Substitutions in a minibinder against FliW

The target is the flagellar assembly factor FliW from Candidatus Marinimicrobia, possibly a single domain of it. Its site consists mostly of strands and neighbouring loops, with a mix of aromatic, aliphatic and polar side chains.

Target sequence: MNKPAMNPGTASEKRPQFRFDEDKGIALEFPLGIPGFEDLHNFHLYELLDYPRFAFLVADEERQVAMLLLDPQVLAQHDAIKIPGEKLTQVSLAKDDEICTFLVLRLNHQLGRLTANLRAPIVVSTRLRTGHQIILDDDSLPISYALMEDDTSGKVNANNENVRSIDVLKQSSPNASTGGR

Starting binder, 74 residues: MSARVSSVEVEVSDDELDFTVRLTDGNTYEFSYDKDDGLIEVFFLPVEPGKPLIVIVIPNDDGTYSFRFFRWPD

A model of the two together, with the target as the first chain:
Amino acid sequence: MNKPAMNPGTASEKRPQFRFDEDKGIALEFPLGIPGFEDLHNFHLYELLDYPRFAFLVADEERQVAMLLLDPQVLAQHDAIKIPGEKLTQVSLAKDDEICTFLVLRLNHQLGRLTANLRAPIVVSTRLRTGHQIILDDDSLPISYALMEDDTSGKVNANNENVRSIDVLKQSSPNASTGGR
Amino acid sequence: MSARVSSVEVEVSDDELDFTVRLTDGNTYEFSYDKDDGLIEVFFLPVEPGKPLIVIVIPNDDGTYSFRFFRWPD
């Protein structure tokens, strides 16, 4: 199972994988956990400085559990992703609470694509510092909406190579580079 | 808007995979994957405002590393 990786809380002193302010992670409680991780309740949400439509949600109890989140406003169909008031009430939120809504991104191995689950948004209450993943009843919302296209891919064998340049033009791109560096 | 990855160069060191990515528009981007973490790592390359090129690096069980590039559709 491949998950987006993140080393929360400044655990690594190596080059940053993302540009986010490690001191500004938002501690959140998920009282019911998240489907598939119901026993994980404490998370941190990190907003990306250069990409404000993206965020990382990292489980404090099991830091390898991390989710890349997307602001639904990026999608043309964002108006179709509405949280009914009754769903909010079920998790002790009101319609007029300040909430942030996010879509979970996943790497779909069969499709080789980064997909968004439009049927199961995460809602975060800024007032309560809580989060919930809410399953919507609208069957027209896809679970694996393809956001982005593959561009290229490759593989490197670090055990057999100490220093190497890998030219991937033969593997991936119909538009061969004209060079220029 | 239509620039695509034209080459990926990876330099292997003791602790890192150092990627240099060249696009068809002549721009280059660099990032480093930490080999010691054993984690899937995600990198954002600022190829277009608000629409990054996303790179996922995956450590495989056989000691190799897979990488995949994703872009926003035109």

All structures and outcomes here are computed predictions, and none has been tested experimentally. The starting binder, which is the first baseline, cannot be placed reliably on FliW.

Mutant 1 carries F67Y, R68H and F70L, and predicted binding is improved. The binder's sixth strand, which holds all three, now settles against the target. Y67 lies along target residues S153 to V156, with a backbone hydrogen bond to G154. H68 meets target G112 and S153, and L70 meets target L114, M148 and D150. No substitution can be credited alone, and all enter the baseline.

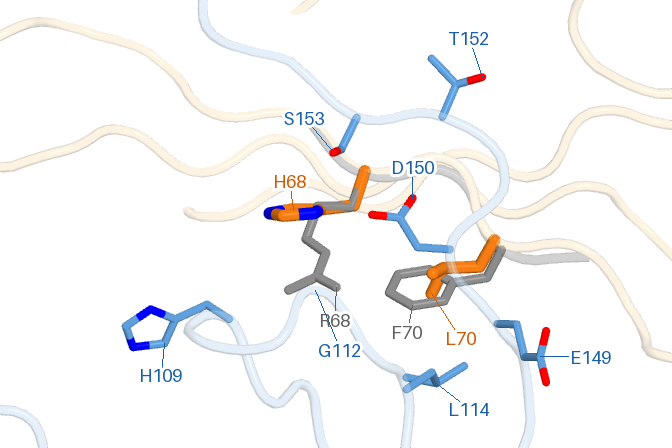
F70L and R68H, with old side chains in gray, new ones in orange and target residues, including G112, L114, D150 and S153, in blue. Only one of the repeated predictions is pictured each time, with dashes for its possible hydrogen bonds; some don't hold up in repeat predictions, and the text doesn't count them.

Mutant 2, K35A, has reduced predicted binding. The binder's loop lysine only grazes target A158, yet with alanine the binder has no reliable placement. So faint a contact does not explain the loss, and K35 stays.

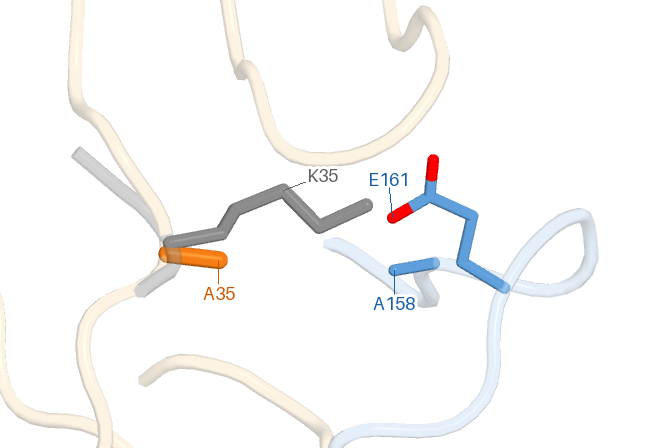
K35A overlaid on the baseline pose, near target A158 and E161.

With E41R, F44Y and Y67M in mutant 3, predicted binding is greatly improved. The binder repositions, and R41 has no lasting contact where E41 met target R15. Y44 retains target L48 and Y51 but loses F18, F54 and L68, while M67 keeps the backbone bond to target G154. Elsewhere, binder R4 gains a salt bridge to target D151, and H68 reaches target L107. The gain may come from the overall fit. This mutant becomes the baseline.

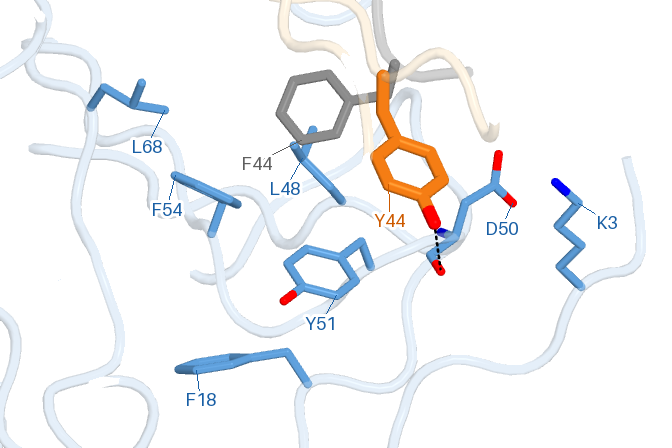
F44Y among target F18, L48, Y51, F54 and L68.

Mutant 4 combines I54V, Y65M and R71P; predicted binding is sharply reduced, and placement becomes uncertain. In the baseline, binder I54 rests against target F54 and M148, while Y65 and R71 form backbone hydrogen bonds with target V156 and E149. Proline lacks an amide hydrogen and may disrupt this strand pairing, besides removing the R71 salt bridge to target D151. The other substitutions may also contribute.

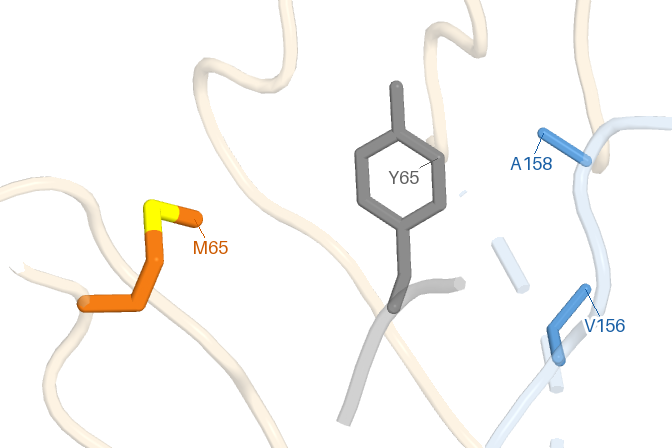
Y65M overlaid on the baseline pose, beside target V156 and A158.

V8I, R71V and W72F make up mutant 5, whose predicted binding is greatly reduced. No dependable complex emerges. In the baseline, V8 pairs with the backbone of target I166, and W72 lies against target F54, L147 and M148. A smaller ring there or the loss of the R71 salt bridge could be costly, but the effects cannot be separated.

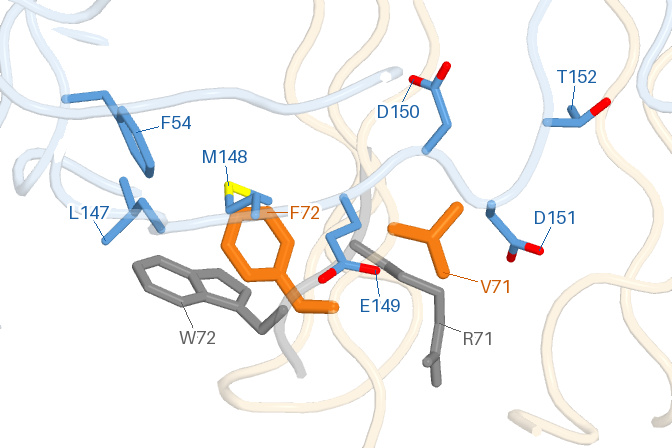
W72F and R71V on the baseline pose, with target F54, L147, M148, E149 and D151.

Mutant 6 introduces L17E, Y44L and I54V, and predicted binding is much reduced, with no trustworthy placement. Shortening binder Y44 and I54 may loosen their fit against target L48, Y51, F54 and M148. Binder L17 has no lasting target contact, so a charge there might instead disturb the binder's own fold. The baseline remains mutant 3.

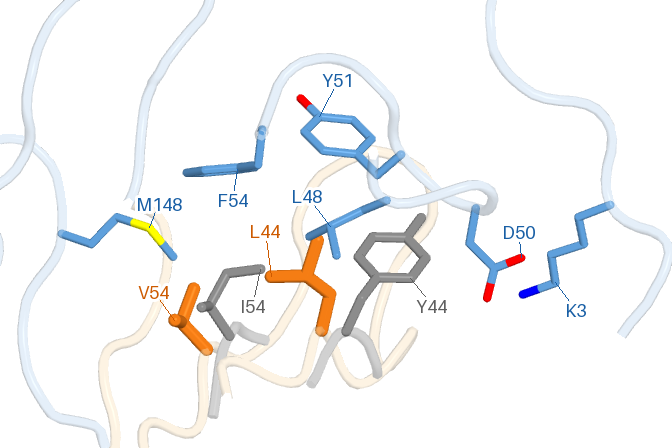
Y44L and I54V on the baseline pose, with target L48, Y51, F54 and M148.

In mutant 7, Y44F alone, predicted binding is greatly improved. The restored phenylalanine keeps target L48 and Y51 and regains F54. As the binder resettles, its L39, L70 and W72 reach target Q64, R113 and V74, respectively. This largely hydrophobic patch probably favors a ring without a hydroxyl, which is costly to bury. Mutant 3 may therefore have advanced despite F44Y. F44 joins the baseline.

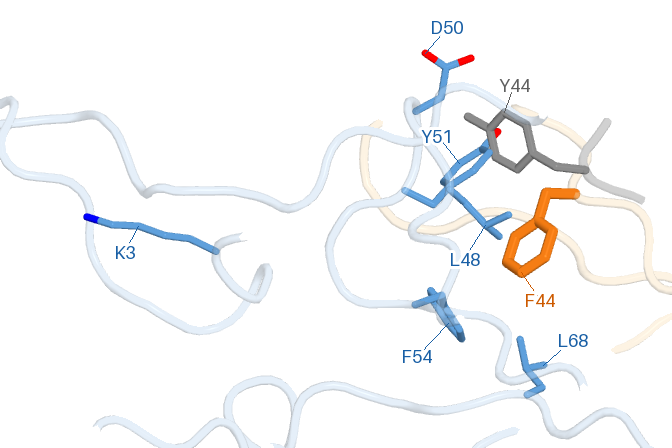
Y44F among target L48, D50, Y51 and F54.

Mutant 8 has R4K, M67Y and H68F. Predicted binding is strongly reduced, and the binder's position is unresolved. Baseline H68 hydrogen bonds to target H109 and D150, which phenylalanine's ring cannot do. That is a plausible cause, though the changes to R4, beside target D151, and to M67 come with it.

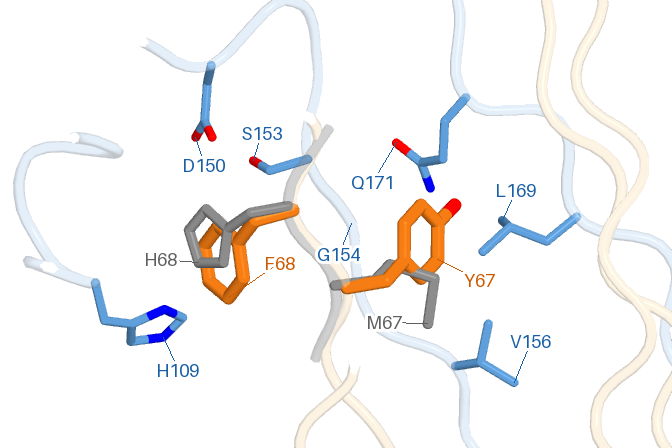
H68F and M67Y on the baseline pose, with target H109, D150, S153, G154 and V156.

Mutant 9 is M67Y by itself, and predicted binding is essentially unchanged. The binder moves, and tyrosine adds target S153 and K155 to methionine's contacts with G154 and V156. Both residues make the backbone bond to G154, which may matter more than the extra surface. The loss in mutant 8 thus more likely involves R4K or H68F. The baseline keeps M67.

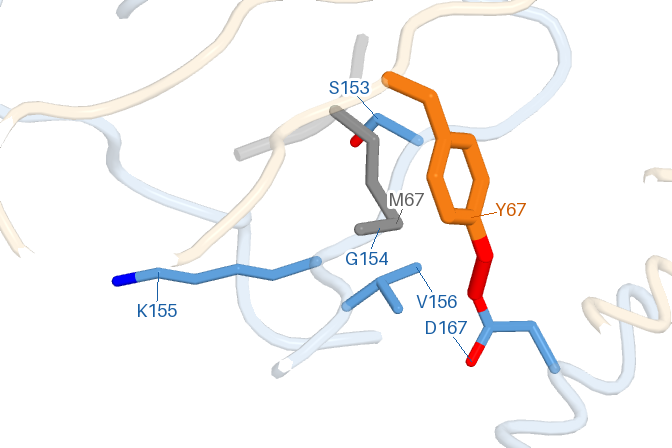
M67Y along target S153, G154, K155 and V156.

For mutant 10, with V8Y, E9R and F44V, predicted binding is greatly reduced. In an altered pose, Y8 touches target T152 and V168, and R9 forms a new salt bridge with target D167. V44 meets target D50 and Y51 but no longer reaches L48 or F54. The added contacts apparently cannot make up for the missing ring, although F44V is not isolated.

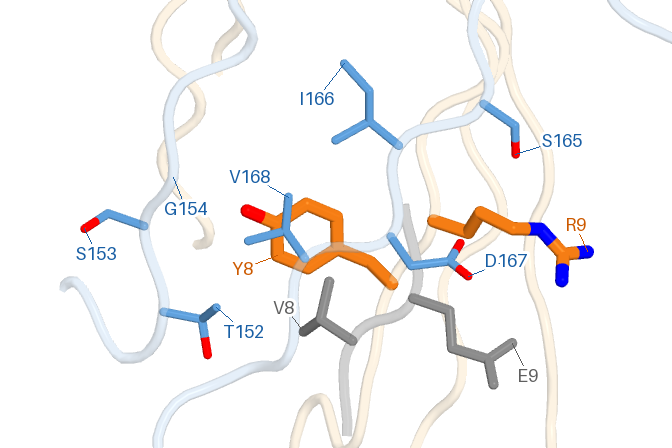
V8Y and E9R near target T152, D167 and V168.

Mutant 11, I56Y, leaves predicted binding sharply reduced. Isoleucine, on the binder's fifth strand, sits against target L107, whereas tyrosine yields no reliable complex. A long ring with a polar tip probably fits this aliphatic contact poorly.

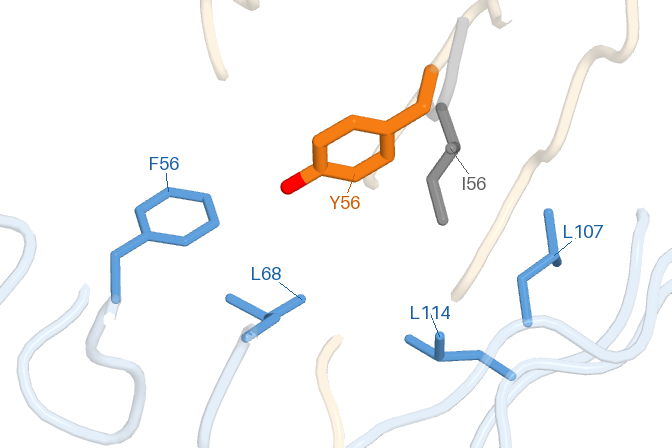
I56Y on the baseline pose, among target F56, L68, L107 and L114.

Mutant 12 brings together V12A, H68F and L70F, and predicted binding is much reduced. A12 loses target A158. F68 touches target H109 and G112 but lacks histidine's hydrogen bonds, while F70 keeps most of leucine's neighbours. The binder is displaced, and its V5 leaves target D151 and T152. Lost polar bonds and added bulk may both unsettle the sixth strand.

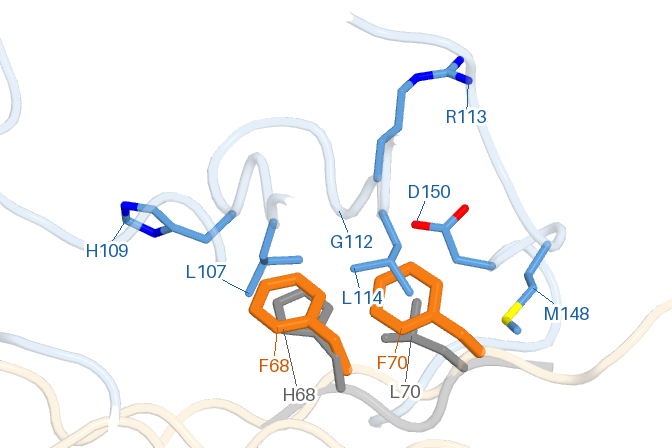
L70F and H68F with target L107, H109, L114, M148 and D150, the baseline overlaid on the new pose.

With H68R, L70Y and W72F, mutant 13 shows greatly reduced predicted binding and cannot be positioned with confidence. Arginine may not reproduce histidine's bonding geometry with target H109 and D150, tyrosine may crowd target L114 and M148, and phenylalanine offers less surface than tryptophan. Any of these could be responsible.

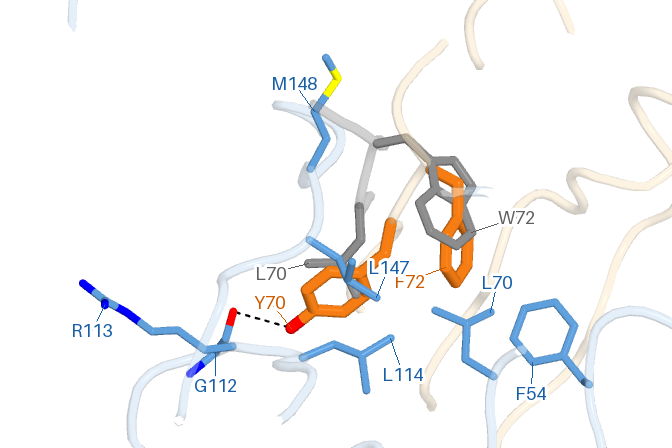
L70Y and W72F near target F54, R113, L114, L147 and M148.

Mutant 14 contains R22H, Y65F and L70R; predicted binding is strongly reduced, without a dependable pose. Binder R22 has no persistent target contact, and F65 could in principle keep the backbone bond to target V156. The likeliest cause is L70R, which would put a charge among hydrophobic target residues L107, L114 and M148.

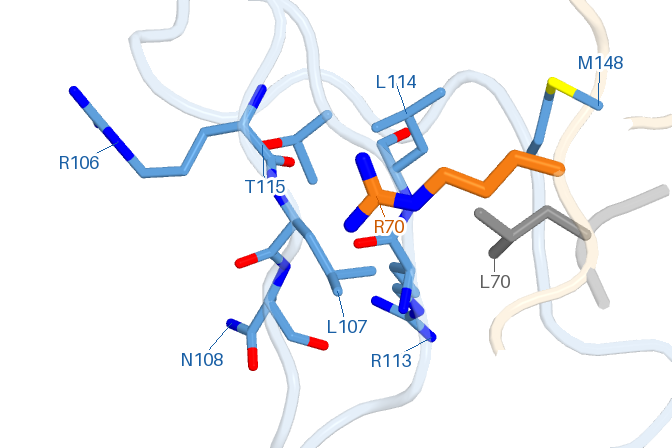
L70R on the baseline pose, among target L107, R113, L114 and M148.

In mutant 15, V12W, R22W and I56L, predicted binding is greatly reduced. W12 still meets target A158, and W22 makes no lasting contact. L56 loses target L107, while binder V42 and H68 lose their packing against target F56 and H109. Together with I56Y, this suggests that isoleucine's shape matters, although the tryptophans may share the blame.

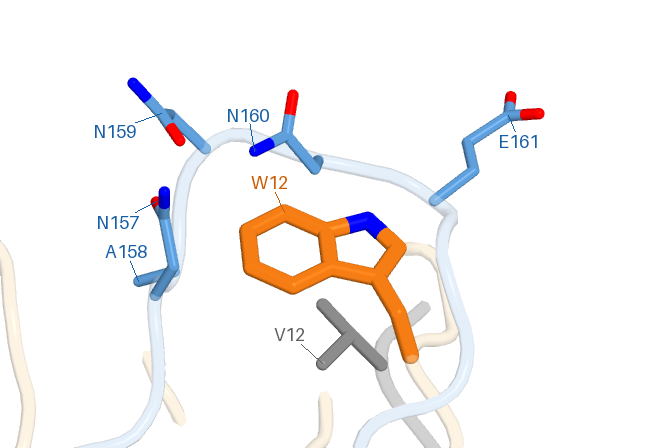
V12W near target N157, A158 and N159, the baseline overlaid on the new pose.

Mutant 16 is W72F alone, and predicted binding is sharply reduced. Phenylalanine keeps target F54 and M148 but gives up V74 and L147, and binder L70 loses target L107. A salt bridge gained between binder R71 and target E149 does not compensate. The larger indole seems necessary to span this patch, which may also help explain mutants 5 and 13.

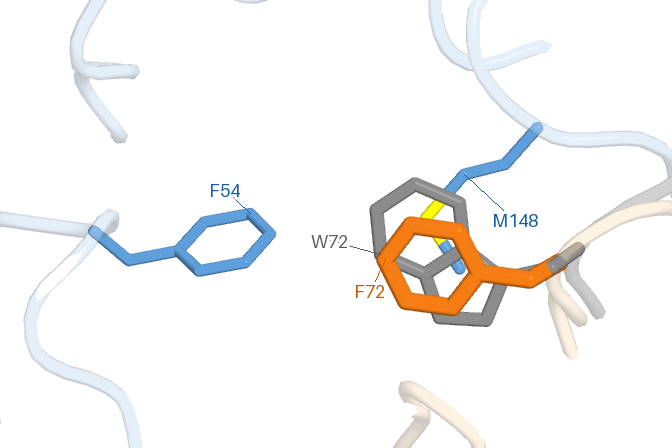
W72F beside target F54 and M148, the baseline overlaid on the new pose.

The best design overall is mutant 7, which differs from the start by E41R, F67M, R68H and F70L. Its predicted binding is greatly improved over the start, and its interface is modelled with confidence.

Final binder: MSARVSSVEVEVSDDELDFTVRLTDGNTYEFSYDKDDGLIRVFFLPVEPGKPLIVIVIPNDDGTYSMHFLRWPD

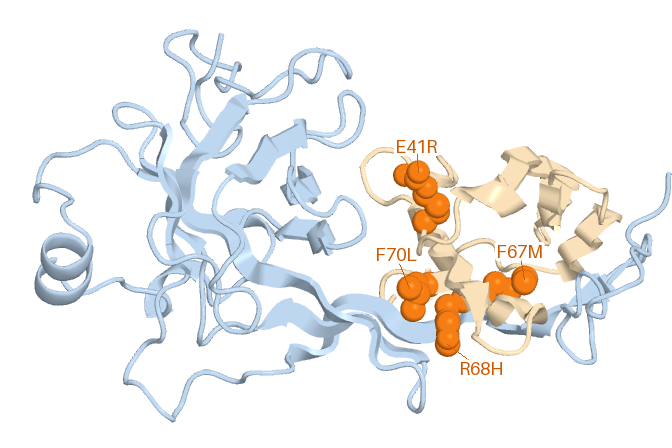
The final complex, with the target pale blue, the binder pale orange and side chains that differ from the start as orange spheres.

Against FliW, the predictions favor a binder whose sixth strand pairs backbone to backbone with the target stretch from E149 to V156, through binder positions 65, 67, 69 and 71. Position 67 accepts methionine or tyrosine about equally. The clearest side-chain preferences come from single substitutions: phenylalanine at 44 against target L48, Y51 and F54; isoleucine at 56 against target L107; and tryptophan at 72 across target F54, V74, L147 and M148. Lysine is also favored over alanine at 35, for reasons the contacts do not reveal.

Evidence from combined substitutions is less certain. It supports histidine at binder position 68, hydrogen bonding to target H109 and D150, and leucine at 70, among target L107, L114 and M148. Binder R41 accompanies a large gain but has no lasting target contact.

The predictions argue against a hydroxyl at 44, tyrosine at 56 and a smaller ring at 72. More tentatively, they disfavor aliphatic residues at 44, phenylalanine or arginine at 68, an aromatic ring or a positive charge at 70, and proline in the pairing strand.